# Editing a minibinder against a bacterial DUF120 domain-containing protein

The target, a bacterial DUF120 domain-containing protein: MERTLPGILVRGHQVASRPSADYPYSTLEKQKPYFKRLGLDLGKYFNGTLNISISPLTYEMSAPEFTFPLVEWTDLHPPETFSFSRCKVRFRERVYEGWVYYPHPETKRNHFQDASLIEVIADEIEGIRYGDALEIVVNLREITVRDG

The starting design, a 74-residue minibinder: MSAREQRELDARQQEFVDYLRDMIENDEGSLRTIWVALDMGNRLLGYVENDDIEEALEEQLELLEEFKERRIAQ

Backbone model:
């Protein structure tokens, strides 16, 4: 049971995208080996996230396909829990398979999480720019969507 | 988390702040190293519980952005 949500690509953390000729390793690139050992191989996907605002809709990861509790991917902060649900991103006439990427906010100082901002791990989308409209297709068995 | 564990975590976080400071003061690091440090530091800000460390980290991240821009201009 799928739902297509309208969205806008917004600027995320700069180092999570591909901004320059230099080739920095992103936070996601450091995390991927841990997810692979836990059963989710994200190696084929771009090493940054697409930040998609679905405002005024909101979402909740109600029954994600994967939840990896308390992953110790760094010693600089306490372990972090991650949930993942399959999705698709539609841009112009192309469809890109991907994963909703949800770092749980419980270990963060203020527990902040924007309920209208979906982070997606997918293949690089050619020609897309911040502010472009796109669509995200989510699995309603795994993700609850609410009209805000 | 115990008080000891929190103090040990604070120490590691302070070491990261010190690492950023040293990189900037010694004019060290490739653009790649600077980008990775910015990525790690900006994410770390959301987890730092110690207010003094948070303030110091925020300051070093501002300086690191300026340092990055100088490196690009070279």
């Amino acid at each position: 049971m799928e739902r297509t949500l309208p969205g806008i690509l917004v600027r995320g953390h700069q180092v999570a995208s591909r901004p320059s000729a230099d080739y920095p390793y992103s936070t996601l690139e450091k995390q991927k080996p841990y997810f692979k050992r836990l059963g989710l191989d994200l190696g084929k996907y771009f090493n940054g996230t697409l930040n998609i605002s679905i405002s005024p809709l909101t979402y909740e990861m109600s029954a994600p396909e994967f939840t990896f509790p308390l992953v110790e991917w760094t010693d600089l902060h306490p372990p972090e829990t991650f949930s993942f649900s399959r999705c698709k991103v539609r841009f112009r006439e192309r469809v890109y398979e991907g994963w909703v990427y949800y770092p749980h906010p419980e270990t963060k100082r203020n527990h902040f999480q924007d309920a209208s901002l979906i982070e997606v791990i997918a293949d690089e989308i050619e020609g897309i720019r911040y502010g472009d409209a796109l669509e995200i297709v989510v699995n309603l068995r795994e993700i609850t969507v609410r009209d805000g | 988390m115990s008080a000891r564990e929190q103090r040990e975590l604070d120490a590691r976080q302070q070491e990261f702040v010190d690492y950023l400071r040293d990189m900037i003061e010694n004019d060290e690091g490739s653009l790649r190293t600077i980008w990775v440090a910015l990525d790690m530091g900006n994410r770390l800000l959301g987890y730092v519980e110690n207010d003094d460390i948070e303030e110091a980290l925020e300051e070093q991240l501002e300086l690191l952005e300026e340092f990055k821009e100088r490196r690009i201009a070279q």

All structures and outcomes here were computed from models of the binding interface, not measured.

## 1. Positions 39, 51 and 54

The first variant put lysine in place of the binder's Asp39 in helix 2, and asparagine in place of Asp51 and aspartate in place of Glu54 in helix 3. The starting design had no reliable placement on the target, so these residues had no known partners. Predicted binding was reduced. The variant, with its more positive charge, was also unplaced, leaving no contacts to explain why.

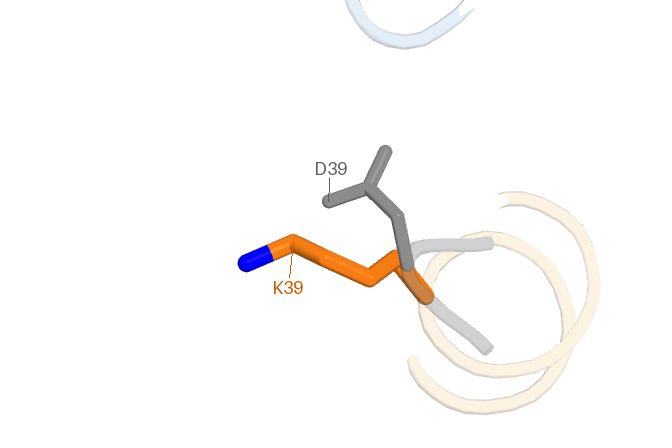
Lysine in place of Asp39, with no target residue near enough to draw; close-ups show old side chains in gray, new ones in orange and target residues in blue. These views use one predicted model apiece and draw its polar contacts as dashes; only those that persist from model to model count as bonds in the text.

## 2. Positions 32 and 47

Helix 2 received lysine in place of Arg32 and phenylalanine in place of Tyr47, neither of which had dependable contacts. The pair was predicted to impair binding relative to the start. These conservative edits kept a positive charge and an aromatic ring, and the docking remained uncertain.

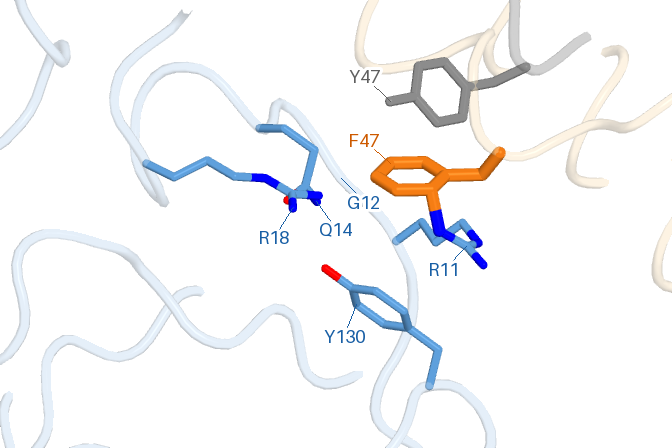
Phenylalanine in place of Tyr47, near target Arg11, Gln14, Arg18 and Tyr130.

## 3. Positions 12 and 13

Next came glutamine in place of Arg12 and alanine in place of Gln13, helix 1 neighbors with no established partners. This variant underperformed the start in silico. It gave up a charge and a polar amide, but no trustworthy complex showed whether either mattered.

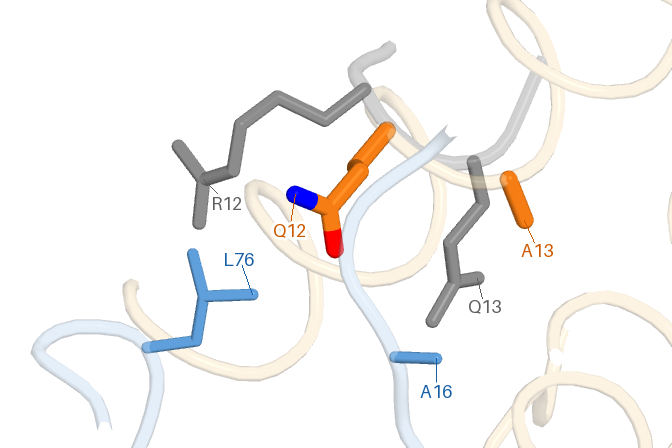
Glutamine in place of Arg12 and alanine in place of Gln13, near target Ala16 and Leu76.

## 4. Positions 13 and 42

Tyrosine went in place of both Gln13 in helix 1 and Asn42 in helix 2, whose contacts were unknown. The result was expected to be a weaker binder than the start. Aromatic rings often anchor interfaces, but these brought no well-defined binding mode.

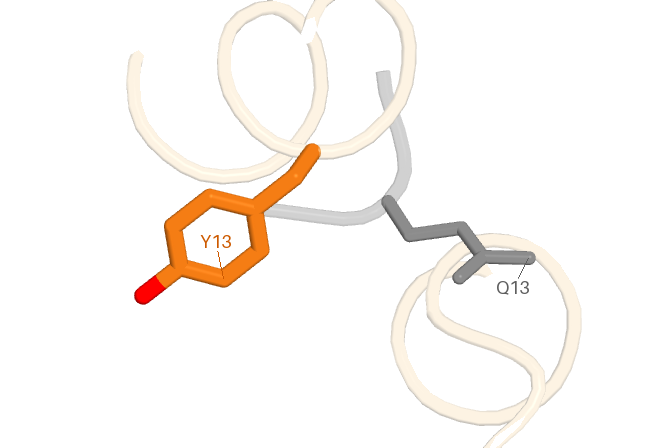
Tyrosine in place of Gln13, with no target residue within drawing range.

## 5. Positions 32 and 42

This variant carried leucine in place of Arg32 and serine in place of Asn42, both in helix 2 and without assigned partners. The edits were predicted to diminish binding. The binder still lacked a credible position, so the cause stayed unclear.

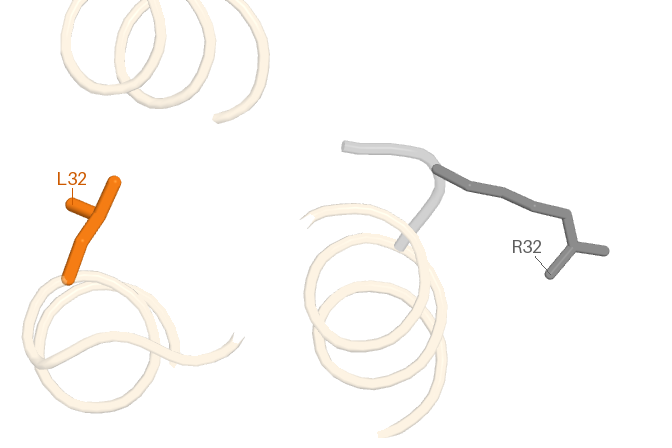
Leucine in place of Arg32, with no target residue close enough to show.

## 6. Positions 43 and 51

Aspartate in place of Arg43 reversed a charge in helix 2, while valine in place of Asp51 removed one in helix 3. Neither original residue had reliable contacts. Predicted binding was reduced against the start, again with no settled interface to interpret.

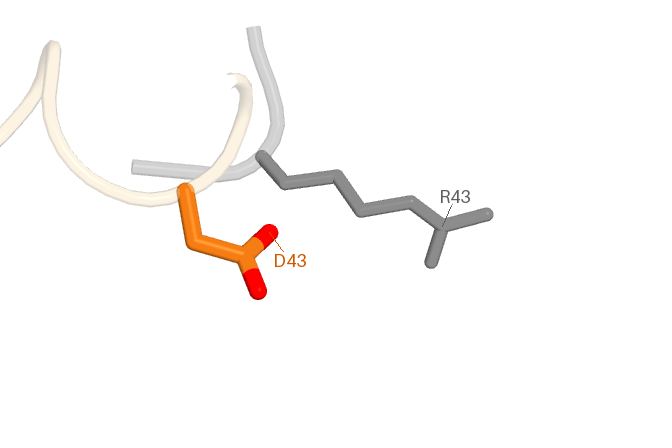
Aspartate in place of Arg43, with no target residue near enough to appear.

## 7. Positions 9 and 47

Proline in place of Leu9 in helix 1 was paired with phenylalanine in place of Tyr47, both sites lacking known partners. The combination was predicted to impair binding, and its placement was unresolved. Proline has no backbone NH and may have disturbed the helix, though the other variant with Phe47 had also lost ground.

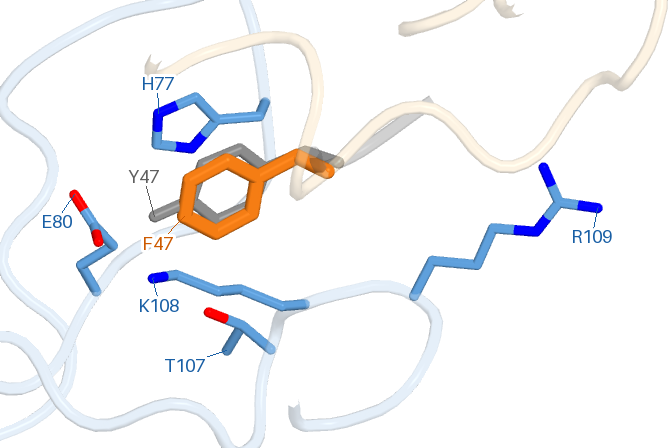
Phenylalanine in place of Tyr47, beside target His77, Glu80, Thr107, Lys108 and Arg109.

## 8. Positions 12 and 48

The edits were methionine in place of Arg12 and alanine in place of Val48, in the loop after helix 2. Neither old side chain had a defined contact. In silico, the variant underperformed the start, which remained the running best. No dependable docking emerged to suggest a reason.

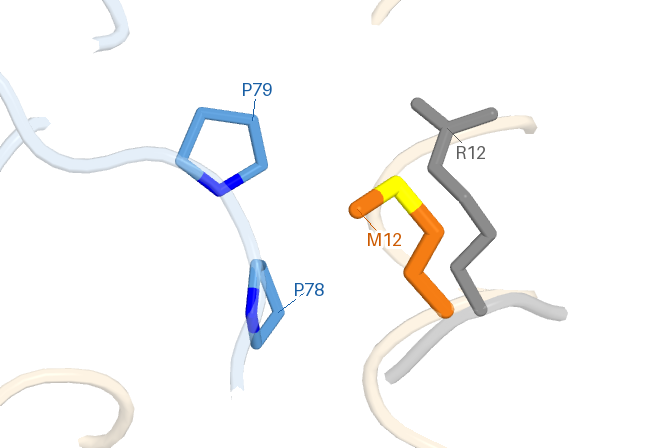
Methionine in place of Arg12, near target Pro78 and Pro79.

## 9. Positions 32, 35 and 51

Helix 2 took glutamate in place of Arg32 and methionine in place of Trp35, and helix 3 took glutamate in place of Asp51. None of the originals had established partners. Predicted binding was greatly improved, and all three edits were carried forward as the running best.

The binder now had a defined position. Its Met35 rested against target Pro24 and Tyr25, while Glu32 lay against Tyr25, uncomfortably near the like charge of target Glu29. Glu51 made no consistent contact with the target. Flexible methionine may have fitted this loop where bulky tryptophan could not, although no edit was tested alone.

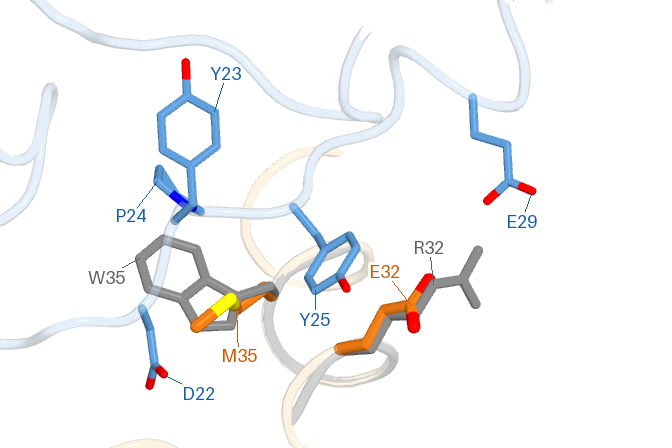
Methionine in place of Trp35 and glutamate in place of Arg32, near target Pro24, Tyr25 and Glu29.

## 10. Positions 32, 54 and 65

This variant put asparagine in place of Glu32, and in helix 3 phenylalanine in place of Glu54 and alanine in place of Glu65. Glu32 had touched target Tyr25, Glu54 had formed a salt bridge with target Arg109, and Glu65 had leaned on target Gln14. It was expected to be a much weaker binder than the running best.

Its placement became uncertain. Phenylalanine cannot make a salt bridge, so losing the pairing with Arg109 was a plausible cause, though the shorter side chains at 32 and 65 may have contributed.

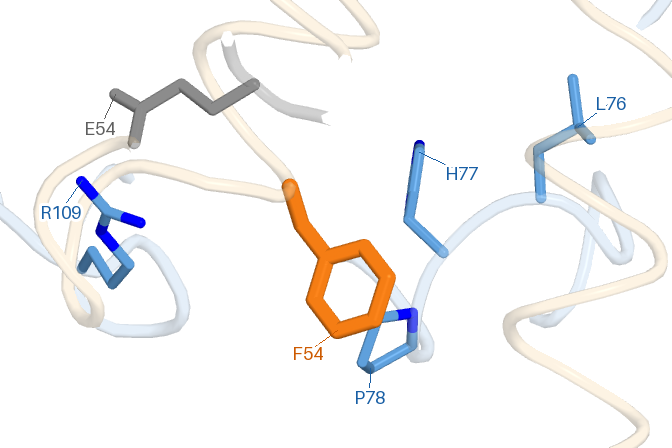
Phenylalanine in place of Glu54, with target Leu76, His77, Pro78 and Arg109.

## 11. Positions 32 and 35

Lysine went in place of Glu32, which had sat against target Tyr25 and near Glu29. Glutamine went in place of Met35, which had covered target Pro24 and Tyr25. Together they were predicted to boost binding, and this variant became the running best.

Lys32 kept the Tyr25 contact and formed a salt bridge with Glu29. Gln35 still lay along Pro24 and Tyr25, and added a hydrogen bond to the Tyr25 backbone. Both seemed to preserve packing while adding a polar partner, so either could have driven the gain. Lys32 had not rescued variant 2, which carried Trp35 and Phe47, suggesting that its value depended on context.

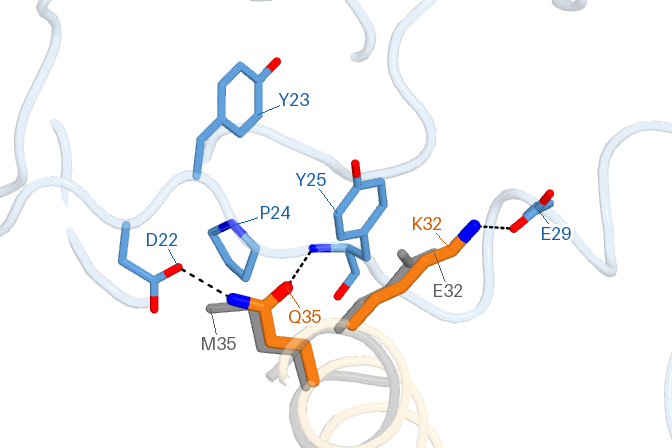
Glutamine in place of Met35 and lysine in place of Glu32, beside target Pro24, Tyr25 and Glu29.

## 12. Positions 13, 46 and 48

The edits were asparagine in place of Gln13, aspartate in place of Gly46 and methionine in place of Val48. Gln13 had hydrogen-bonded to the backbone of target Leu76. Gly46, late in helix 2, and Val48 had both used their own backbones to hydrogen-bond with target Arg109. Predicted binding was sharply reduced.

The complex was no longer well defined. A side chain at position 46 may have obstructed the close backbone approach that glycine allowed, and the shorter asparagine may have fallen short of Leu76.

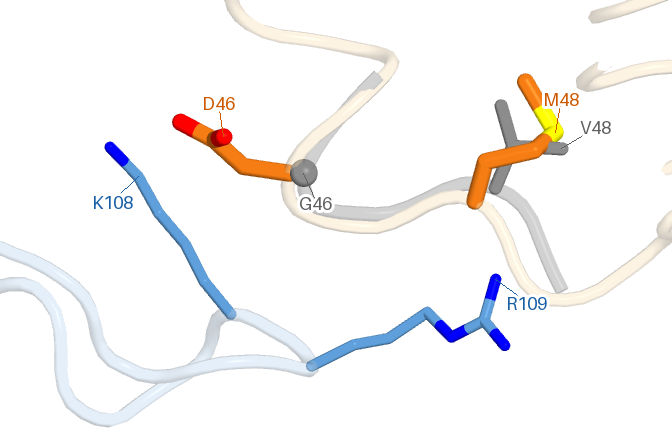
Aspartate in place of Gly46 and methionine in place of Val48, next to target Lys108 and Arg109.

## 13. Positions 9 and 49

Arginine in place of Leu9 was combined with aspartate in place of Glu49, in the loop after helix 2. Leu9 had nestled against target Leu76, whereas Glu49 had only grazed target Arg109. The variant underperformed the running best by a wide margin in silico.

It had no convincing placement. Putting a charge into a hydrophobic contact seemed the likelier culprit, although the two edits were not separated.

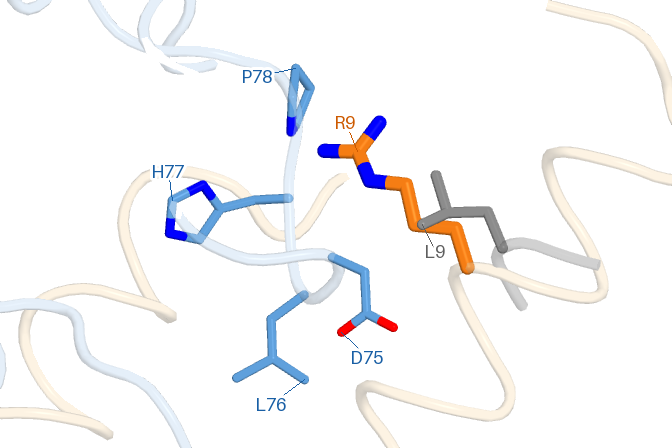
Arginine in place of Leu9, near target Asp75, Leu76, His77 and Pro78.

## 14. Positions 35 and 40

Helix 2 received tyrosine in place of Gln35 and glutamine in place of Met40. Gln35 had engaged target Pro24 and Tyr25, and Met40 had fitted against target Thr27, Trp73 and Leu76. The pair was predicted to impair binding severely.

The binder shifted, leaving Tyr35 without a lasting contact and Gln40 just brushing target Lys30. Binder Arg43 gained contact with Thr27 but lost its hydrogen bond to Tyr101. Binder Tyr47 gained a hydrogen bond to Glu80 but left Pro78, and the salt bridge from Lys32 to Glu29 disappeared. A polar amide probably suited the greasy site at 40 poorly, and a ring at 35 may have been too bulky, as suspected for tryptophan.

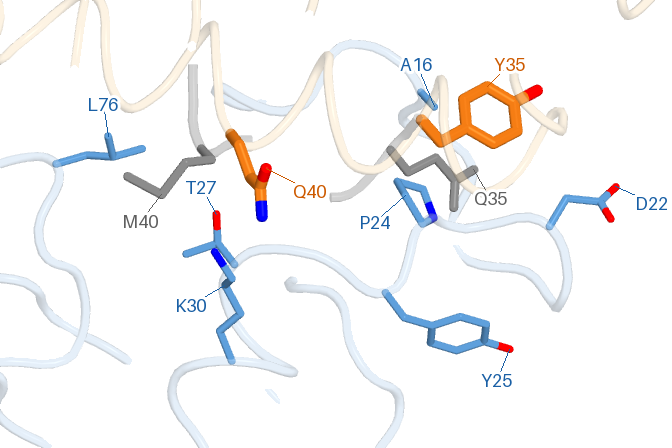
Tyrosine in place of Gln35 and glutamine in place of Met40, with target Pro24, Tyr25, Thr27, Lys30 and Leu76.

## 15. Positions 12 and 44

This variant had aspartate in place of Arg12 and methionine in place of Leu44 in helix 2. Arg12 had lain against target Asp75, forming a salt bridge with it and a hydrogen bond to its backbone. Leu44 had touched target Leu76. The edits were predicted to diminish binding.

Met44 kept the Leu76 contact, but Asp12 only skimmed Asp75 and Leu76. The loss probably came from position 12, where a short acid could not reproduce arginine's interactions with an acidic partner.

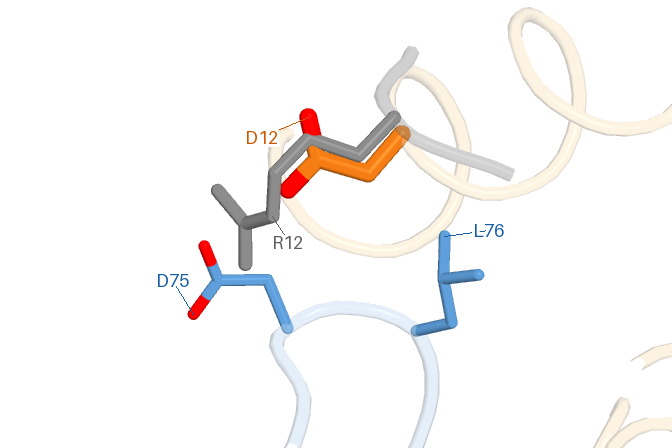
Aspartate in place of Arg12, beside target Asp75 and Leu76.

## 16. Positions 32 and 39

Aspartate went in place of Lys32, the partner of target Tyr25 and Glu29, and alanine in place of Asp39. Asp39 had sat against target Ser26 and Thr27, hydrogen-bonding to both the side chain and backbone of Thr27. The result was expected to be a far weaker binder.

The model could no longer place it reliably. Asp32 may have repelled Glu29, but glutamate had been tolerated there in variant 9, so charge alone seemed an incomplete explanation. Alanine's inability to make the Asp39 hydrogen bonds probably mattered too.

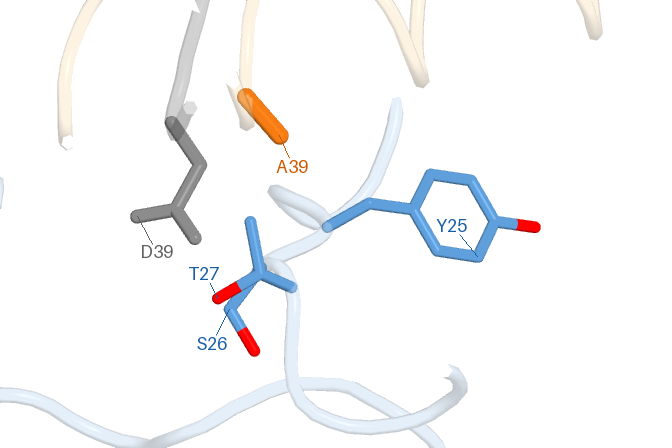
Alanine in place of Asp39, near target Tyr25, Ser26 and Thr27.

## What this target wants from a binder

The overall best was variant 11, with lysine in place of Arg32, glutamine in place of Trp35 and glutamate in place of Asp51. Its interface was modelled with confidence, and its predicted binding was greatly improved over the start.

Its sequence: MSAREQRELDARQQEFVDYLRDMIENDEGSLKTIQVALDMGNRLLGYVENEDIEEALEEQLELLEEFKERRIAQ

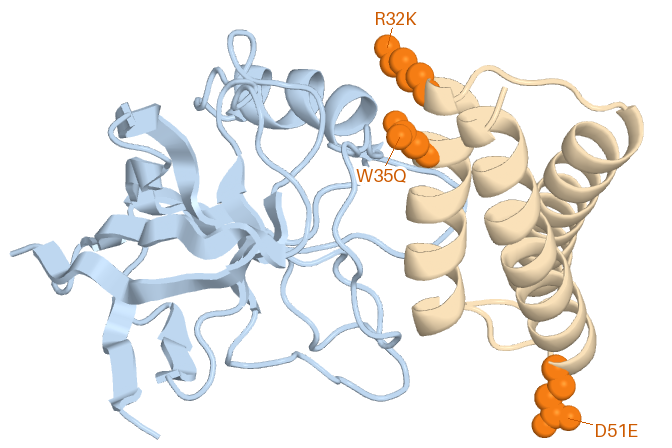
The whole final complex, with the target in pale blue, the binder in pale orange and side chains that differ from the start as orange spheres.

Because edits came in groups, the preferences of individual positions are inferences. The predictions favor hydrophobic side chains around target Leu76, supplied by binder Leu9, Phe16, Met40 and Leu44. Beside them, they favor long polar residues, with Arg12 pairing with target Asp75 and Gln13 reaching the Leu76 backbone.

Along the target stretch from Pro24 to Glu29, the models favor lysine at binder position 32, a flexible residue such as glutamine at 35, and a hydrogen-bonding aspartate at 39, with Val36 adding packing. Farther along, binder Arg43 met target Trp73, Glu80 and Tyr101. Binder Tyr47 lay against target His77, Pro78, Thr107 and Lys108, and hydrogen-bonded to Thr107. Target Arg109 appears to want close backbone contact from Gly46 and Val48, plus an acid at 54.

The predictions argue against charged or polar residues at binder positions 9 and 40, large aromatics at 35, and an acid at 12. They also discourage crowding position 46 or removing the carboxylates at 39 and 54.